A tyrosine on one of the target's helices, with two tryptophans close by in sequence, is the landmark of this site. The target is a flavoprotein from Actinomycetes, and the binder is a 63-residue helical miniprotein. All structures here are computed models, and every binding outcome is a prediction drawn from them.

Target: MPENTENTGSAANTGKTENTGNTAGAGNQEIPDLGEKRILFVVTGSINASLTPYWLHWLRQSFPRITSDLLVTRSAQRFVTLDALRRLVDGDVWTDDYADPSLPESAHVEIGERVDAFAVFPATLDFAMRLASGNCNTPATMALQITEKPIVLATAFPAGNAVVEHHMELLLRRPNVSVSRTVAAYSVGKRKWEGETGFYLPSVLKELEGMFDAEGRR

Starting binder: MSDAEKVYKQRMKDYEFAIEDLEKEIEEADDDDEDVEEKKAVLKELKGELDTLKTTYKDLFLN

Modelled complex:
Amino acid sequence: MPENTENTGSAANTGKTENTGNTAGAGNQEIPDLGEKRILFVVTGSINASLTPYWLHWLRQSFPRITSDLLVTRSAQRFVTLDALRRLVDGDVWTDDYADPSLPESAHVEIGERVDAFAVFPATLDFAMRLASGNCNTPATMALQITEKPIVLATAFPAGNAVVEHHMELLLRRPNVSVSRTVAAYSVGKRKWEGETGFYLPSVLKELEGMFDAEGRR
Amino acid sequence: MSDAEKVYKQRMKDYEFAIEDLEKEIEEADDDDEDVEEKKAVLKELKGELDTLKTTYKDLFLN
């Protein structure tokens, strides 16, 4: 399971605890410290979206000072209901469609002003390519195009052809955009930790911690 | 059963296999295997995640 990357000096080793003279105990020094933050999650249409309730439950238990808002694409609603999600967050849950009457009047502006960061969780290939190409025709894409606040993409799609890679490179030229680290996924057929997934909320939070720390220095 | 419920059941099964495999590795480790403490910490985390997954499953599908 992906948490082993935080314990063994794997990909999750960020150097957050460089203090060699004070080992604060056996606790996991790689757990993010985000403080009080408001994060907008964009939930896009992949079967991984069915696990959003699990991750929100985990988030509430592990980071009770984080407030979550959700923009949920219509395609994601094939896998999770808005009603289920509303029971699990303190913030607002909307369909990612300007036709949603519950959205603020200037949704992309008002949402962007009140949140500290954005996470696309999961980020499908389709959504990532729309974002990379400048698409702004939904509340989520518009907010993501105009914000200077941190954006983390939790991608689970493989490195694609040269066209996909070009667009990802272009997107990542934005100083506020990052992709969370992938973690090992357990293969039942081989009974081993292999394969990779980007759909792992602790990696998203770790990436956000680094981005918030950078903002605090400036 | 719905696709979402199938995802949860498969994920719980995957965790159970991972836990079983890791418990076996710990049991078979030499007394001086320095990886054992790291493996025990991972085991504790996997068990906690499985508990959360089961709770979520009950809330979504069994209430």

## Round 1

Problem: What does D3L, near the start of the binder's first helix, do?

Solution: The modelled interaction gets stronger. D3 only grazes target I47, whereas leucine rests against I47 and F79, and the pose shifts. This nonpolar patch probably suits a hydrocarbon side chain better than a carboxylate, which is costly to strip of water. D3L joins the running best.

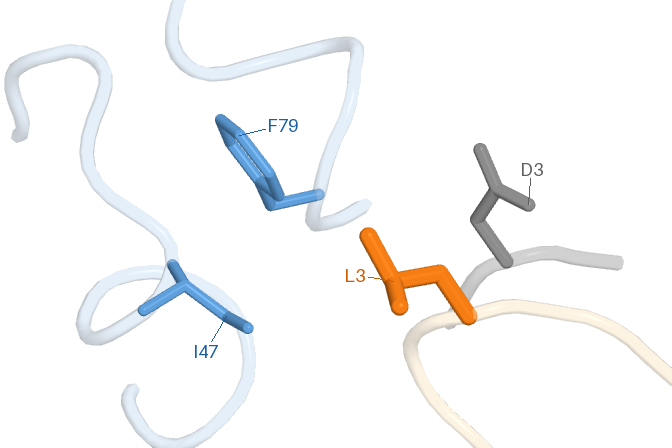
D3L beside target I47 and F79, with the old side chain gray, the new one orange and target residues blue. Here and below, any dashes link polar atoms that lie close in one sampled model; some don't hold up in repeat predictions, and the text doesn't count them.

## Round 2

Problem: How does E34M + T52Q, in the binder's loop and second helix, fare?

Solution: Predicted affinity decreases sharply. Binder E34 has no lasting contact, but T52 lies against target Y54 and H57 and hydrogen-bonds to Q61. The variant cannot be placed with confidence. Glutamine may be too long for that spot, though neither substitution is tested alone. Both are dropped.

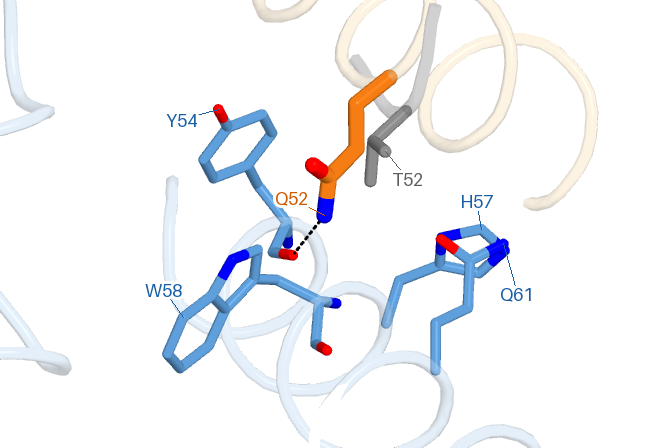
T52Q with target Y54, H57, W58 and Q61.

## Round 3

Problem: What follows from Y8R in the binder's first helix?

Solution: The modelled interaction gets much weaker. Binder Y8 nestles against target S50, L51 and Y54 and hydrogen-bonds to the backbone of S50 and Y54. With arginine, no reliable pose emerges. A flexible, charged chain probably cannot replace the flat ring here, so Y8 stays.

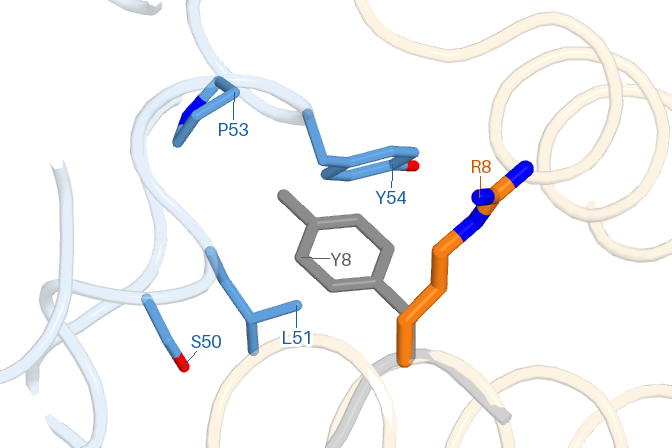
Y8R laid onto the earlier pose, with target S50, L51, P53 and Y54.

## Round 4

Problem: Does D35Q, early in the binder's second helix, matter?

Solution: Predicted affinity is about the same. The pose shifts, but neither side chain keeps a hold on the target, so removing the charge has little to act on. The running best stands.

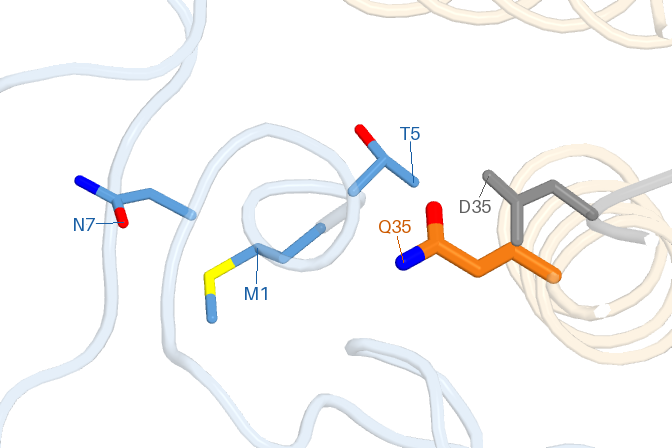
D35Q with target M1, T5 and N7.

## Round 5

Problem: What comes of R11E + D59I, one in each binder helix?

Solution: Predicted affinity increases. Binder position 11 touches target L51 with either charge. D59 has no consistent partner, while I59 meets target L88 and forms a backbone hydrogen bond to R87. As the pose shifts, binder V7 gains target S50, binder L60 gains A84, and binder T56 hydrogen-bonds to H57. Nonpolar contact with L88 is a plausible cause, but the charge reversal may contribute too. Both substitutions are kept.

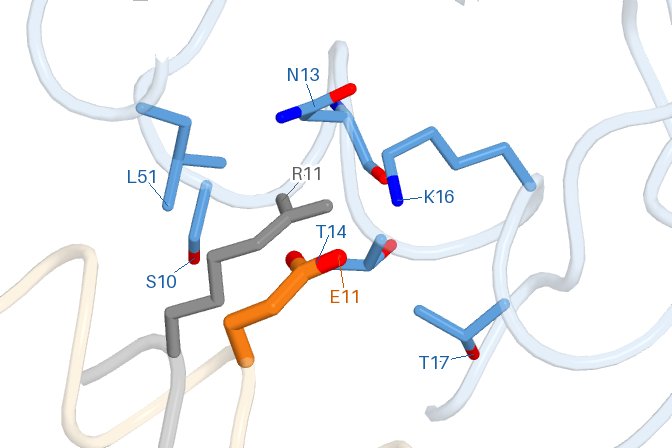
R11E with target S10, N13, T14, K16, T17 and L51.

## Round 6

Problem: How does the binder's second helix take E38L + T55Y?

Solution: The modelled interaction gets far weaker. Binder E38 has no regular partner at this stage, and T55 sits against target H57. The variant's placement is uncertain. A bulky tyrosine might crowd H57, but the leucine cannot be cleared of blame. Neither is kept.

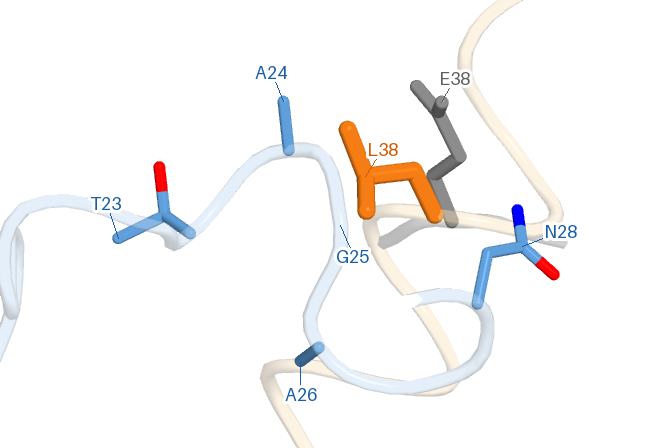
E38L laid onto the earlier pose, with target T23, A24, G25, A26 and N28.

## Round 7

Problem: What is the effect of D14T, midway along the binder's first helix?

Solution: The modelled interaction gets stronger. Aspartate touches only target V188, while threonine reaches Y186 as well. The pose shifts, and binder A18 picks up target W193. A small, uncharged side chain with a methyl group likely fits this largely nonpolar surface better than an acid. D14T is carried forward.

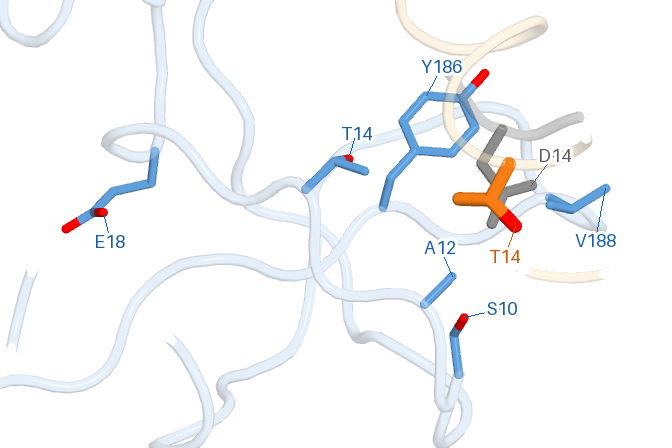
D14T with target S10, A12, T14, E18, Y186 and V188.

## Round 8

Problem: What happens with F17L in the binder's first helix?

Solution: Predicted affinity hardly moves. Both side chains lie against target Y186, V188 and R191, which suggests that leucine covers this surface about as well as a ring does. F17 stays.

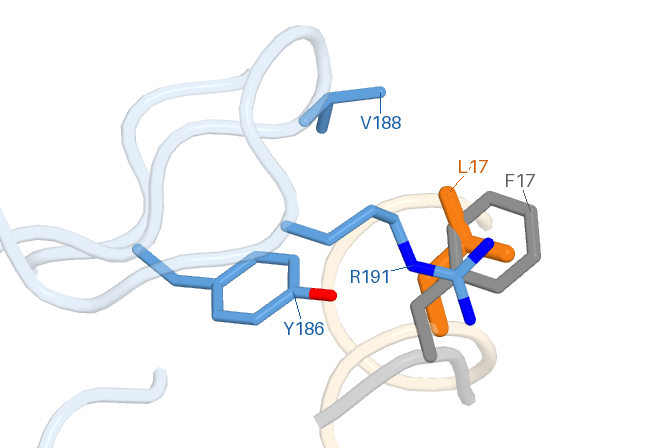
F17L with target Y186, V188 and R191.

## Round 9

Problem: Where does E38K + T52V, in the binder's second helix, lead?

Solution: Predicted affinity increases. Binder E38 by now touches target G25, and lysine instead hydrogen-bonds to the backbone of G21. Binder V52 retains threonine's contacts with target Y54, H57 and W58 but loses the hydrogen bond to Q61. Valine has threonine's shape with a methyl for the hydroxyl, which may suit these aromatic neighbours. The credit cannot be divided here, and both enter the running best.

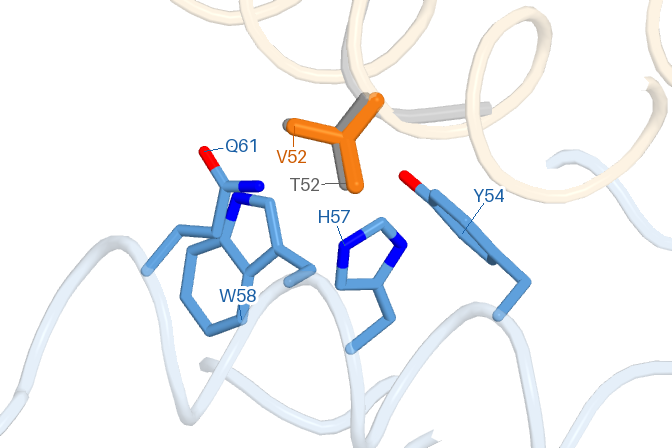
T52V with target Y54, H57, W58 and Q61.

## Round 10

Problem: What does E45M do in the middle of the binder's second helix?

Solution: The modelled interaction is essentially unchanged. Glutamate brushes target G25 and Y200, while methionine settles against G27. The pose shifts and binder L46 gains target W193, yet these contacts bring no clear benefit. E45 remains.

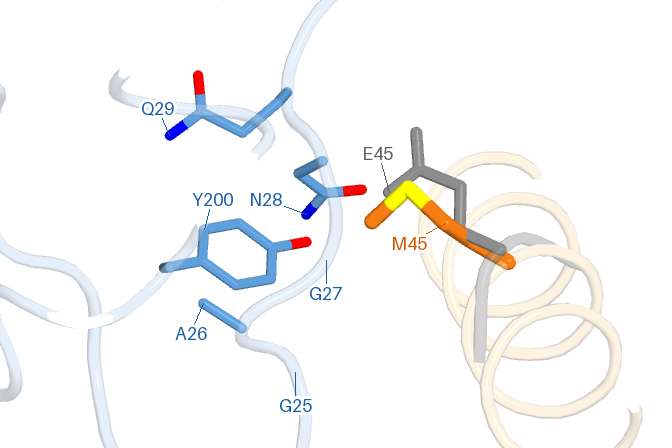
E45M with target G25, A26, G27, N28, Q29 and Y200.

## Round 11

Problem: How does F17L fare now that the binder carries K38 and V52?

Solution: Once more, predicted affinity holds level. Despite a shift in pose, leucine meets the same target residues as phenylalanine: Y186, V188 and R191. The ring appears dispensable, but the running best keeps it.

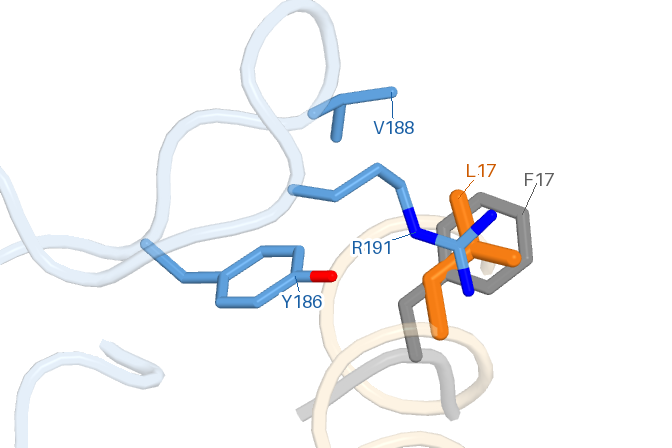
F17L beside target Y186, V188 and R191.

## Round 12

Problem: What results from Y8F + E45M, one in each binder helix?

Solution: The modelled interaction stays comparable. Binder F8 keeps target L51 and Y54 but loses the S50 contact and both hydrogen bonds to the backbone. M45 only skims target T23 and Y200. In the shifted pose, binder T56 gains target L88 and binder L60 gains P53. Set beside Y8R, this suggests that the ring matters more than its hydroxyl. Neither substitution is adopted.

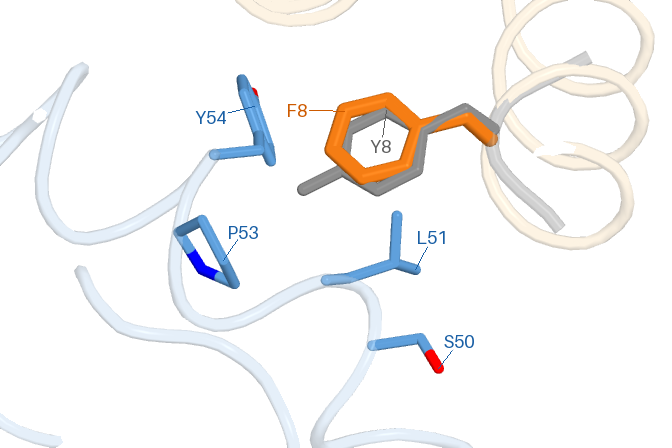
Y8F with target S50, L51, P53 and Y54.

## Round 13

Problem: Does E45M + T55S, in the binder's second helix, alter the prediction?

Solution: Predicted affinity shows no clear change. Binder M45 lightly touches target N22 and Y200, where glutamate brushes G25 and Y200. Serine lacks threonine's methyl and loosens the contact with target H57, apparently at little cost. The running best is unchanged.

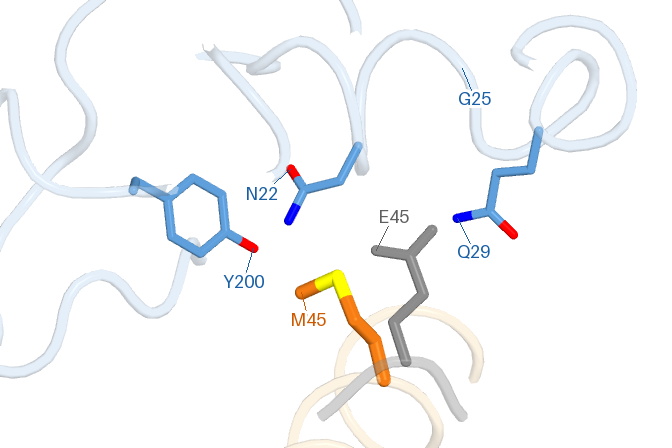
E45M with target N22, G25, Q29 and Y200.

## Round 14

Problem: How does Y15F + E49Q, spanning both binder helices, compare?

Solution: The modelled interaction is about as strong as before. Binder Y15 touches target T14 and hydrogen-bonds to Y54, while F15, lacking the hydroxyl, touches target A12 instead. Binder Q49 preserves a backbone hydrogen bond to Y54 and trades contacts with W55 and W58 for a hydrogen bond to Y200. Gains and losses may cancel, and the pair is set aside.

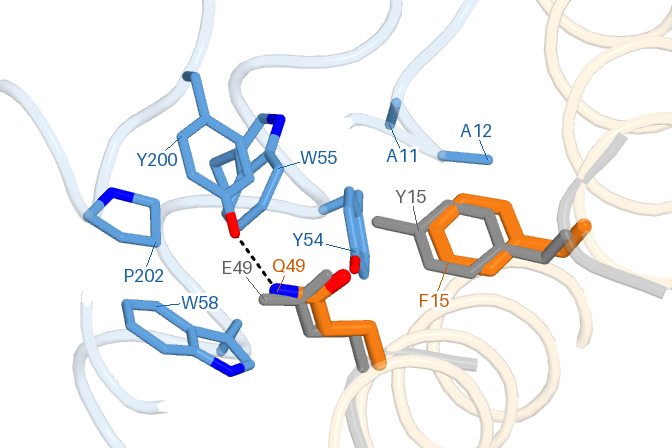
Y15F + E49Q with target A11, A12, Y54, W55, W58, Y200 and P202.

## Round 15

Problem: What does F17Y bring to the binder's first helix?

Solution: Predicted affinity remains similar. Tyrosine covers the same target Y186, V188 and R191, and its hydroxyl adds no hydrogen bond. Elsewhere, binder L3 regains target I47 and binder K38 touches A24, without evident benefit. F17 is retained.

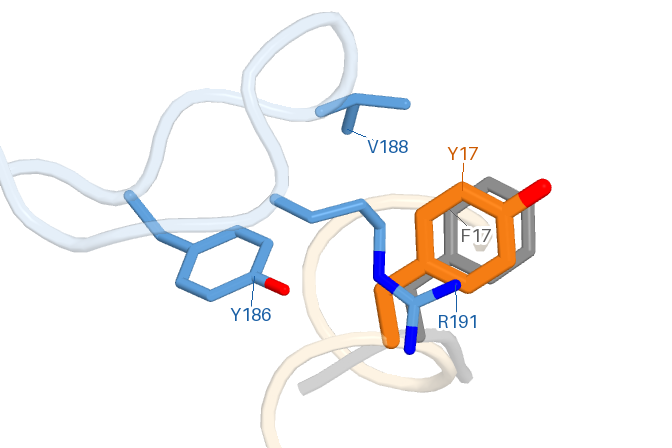
F17Y with target Y186, V188 and R191.

## Round 16

Problem: What is the consequence of K38Q in the binder's second helix?

Solution: The modelled interaction scarcely differs. Lysine's hydrogen bond to the backbone of target G21 gives way to a glancing contact with N28, so neither that bond nor the positive charge seems essential. This hints that round 9 owes more to V52, or to removing the glutamate. K38 stays.

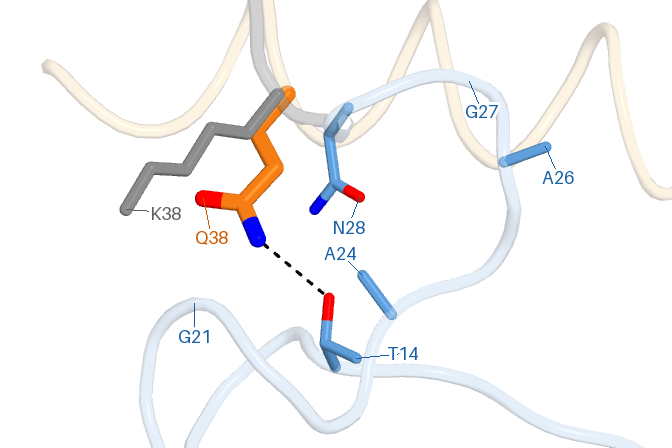
K38Q with target T14, G21, A24, A26, G27 and N28.

## Round 17

Problem: How does F17L + V42L, one in each binder helix, turn out?

Solution: Predicted affinity is much the same. Binder L17 again matches phenylalanine's contacts with target Y186, V188 and R191. Binder V42 has no persistent partner, and the longer leucine reaches target T14, apparently adding little. Neither is kept.

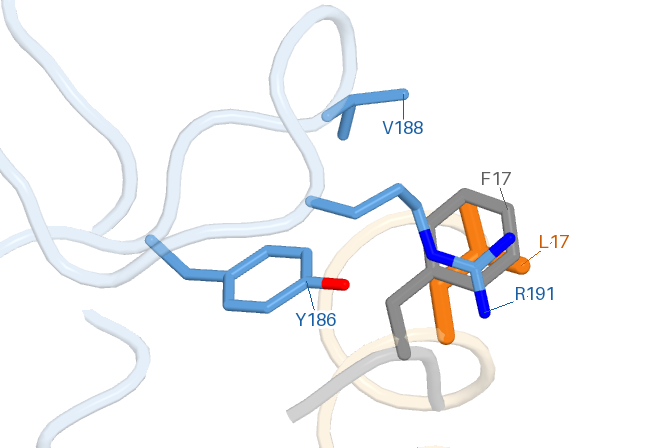
F17L against target Y186, V188 and R191.

## What the target wants

The overall best is the round 9 design, D3L + R11E + D14T + E38K + T52V + D59I. Its predicted affinity is far higher than that of the start, and its interface is modelled with confidence.

Final binder: MSLAEKVYKQEMKTYEFAIEDLEKEIEEADDDDEDVEKKKAVLKELKGELDVLKTTYKILFLN

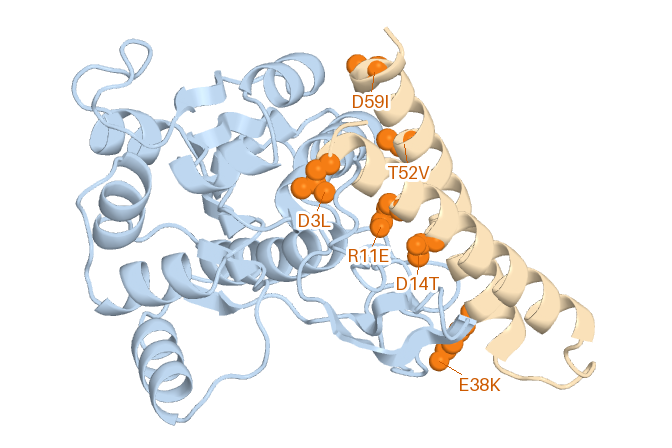
The final complex, with the target pale blue, the binder pale orange and side chains that differ from the start as orange spheres.

The predictions favor a binder that surrounds target Y54, as binder Y8, Y15, E49, V52, L53 and T56 do. Position 8 appears to need an aromatic ring, and a compact, branched residue suits position 52, beside target H57 and W58.

At the ends of the binder's chain, the models favor nonpolar side chains: L3 and V7 at target F79, I47 and L51, and I59 and L60 at target L88 and A84. Over target Y186 and V188, they prefer threonine to aspartate at binder position 14 and accept phenylalanine, leucine or tyrosine at 17. Binder E20 and D21 form salt bridges with target R191, though neither is varied. Extra contacts from binder positions 38, 42 and 45 to the target's N-terminal loop seem to count for little.

The predictions argue against aspartate at binder positions 3 and 14, and against arginine at 8. Longer or bulkier side chains at 52 and 55 are also suspect, although each is tried only alongside another substitution.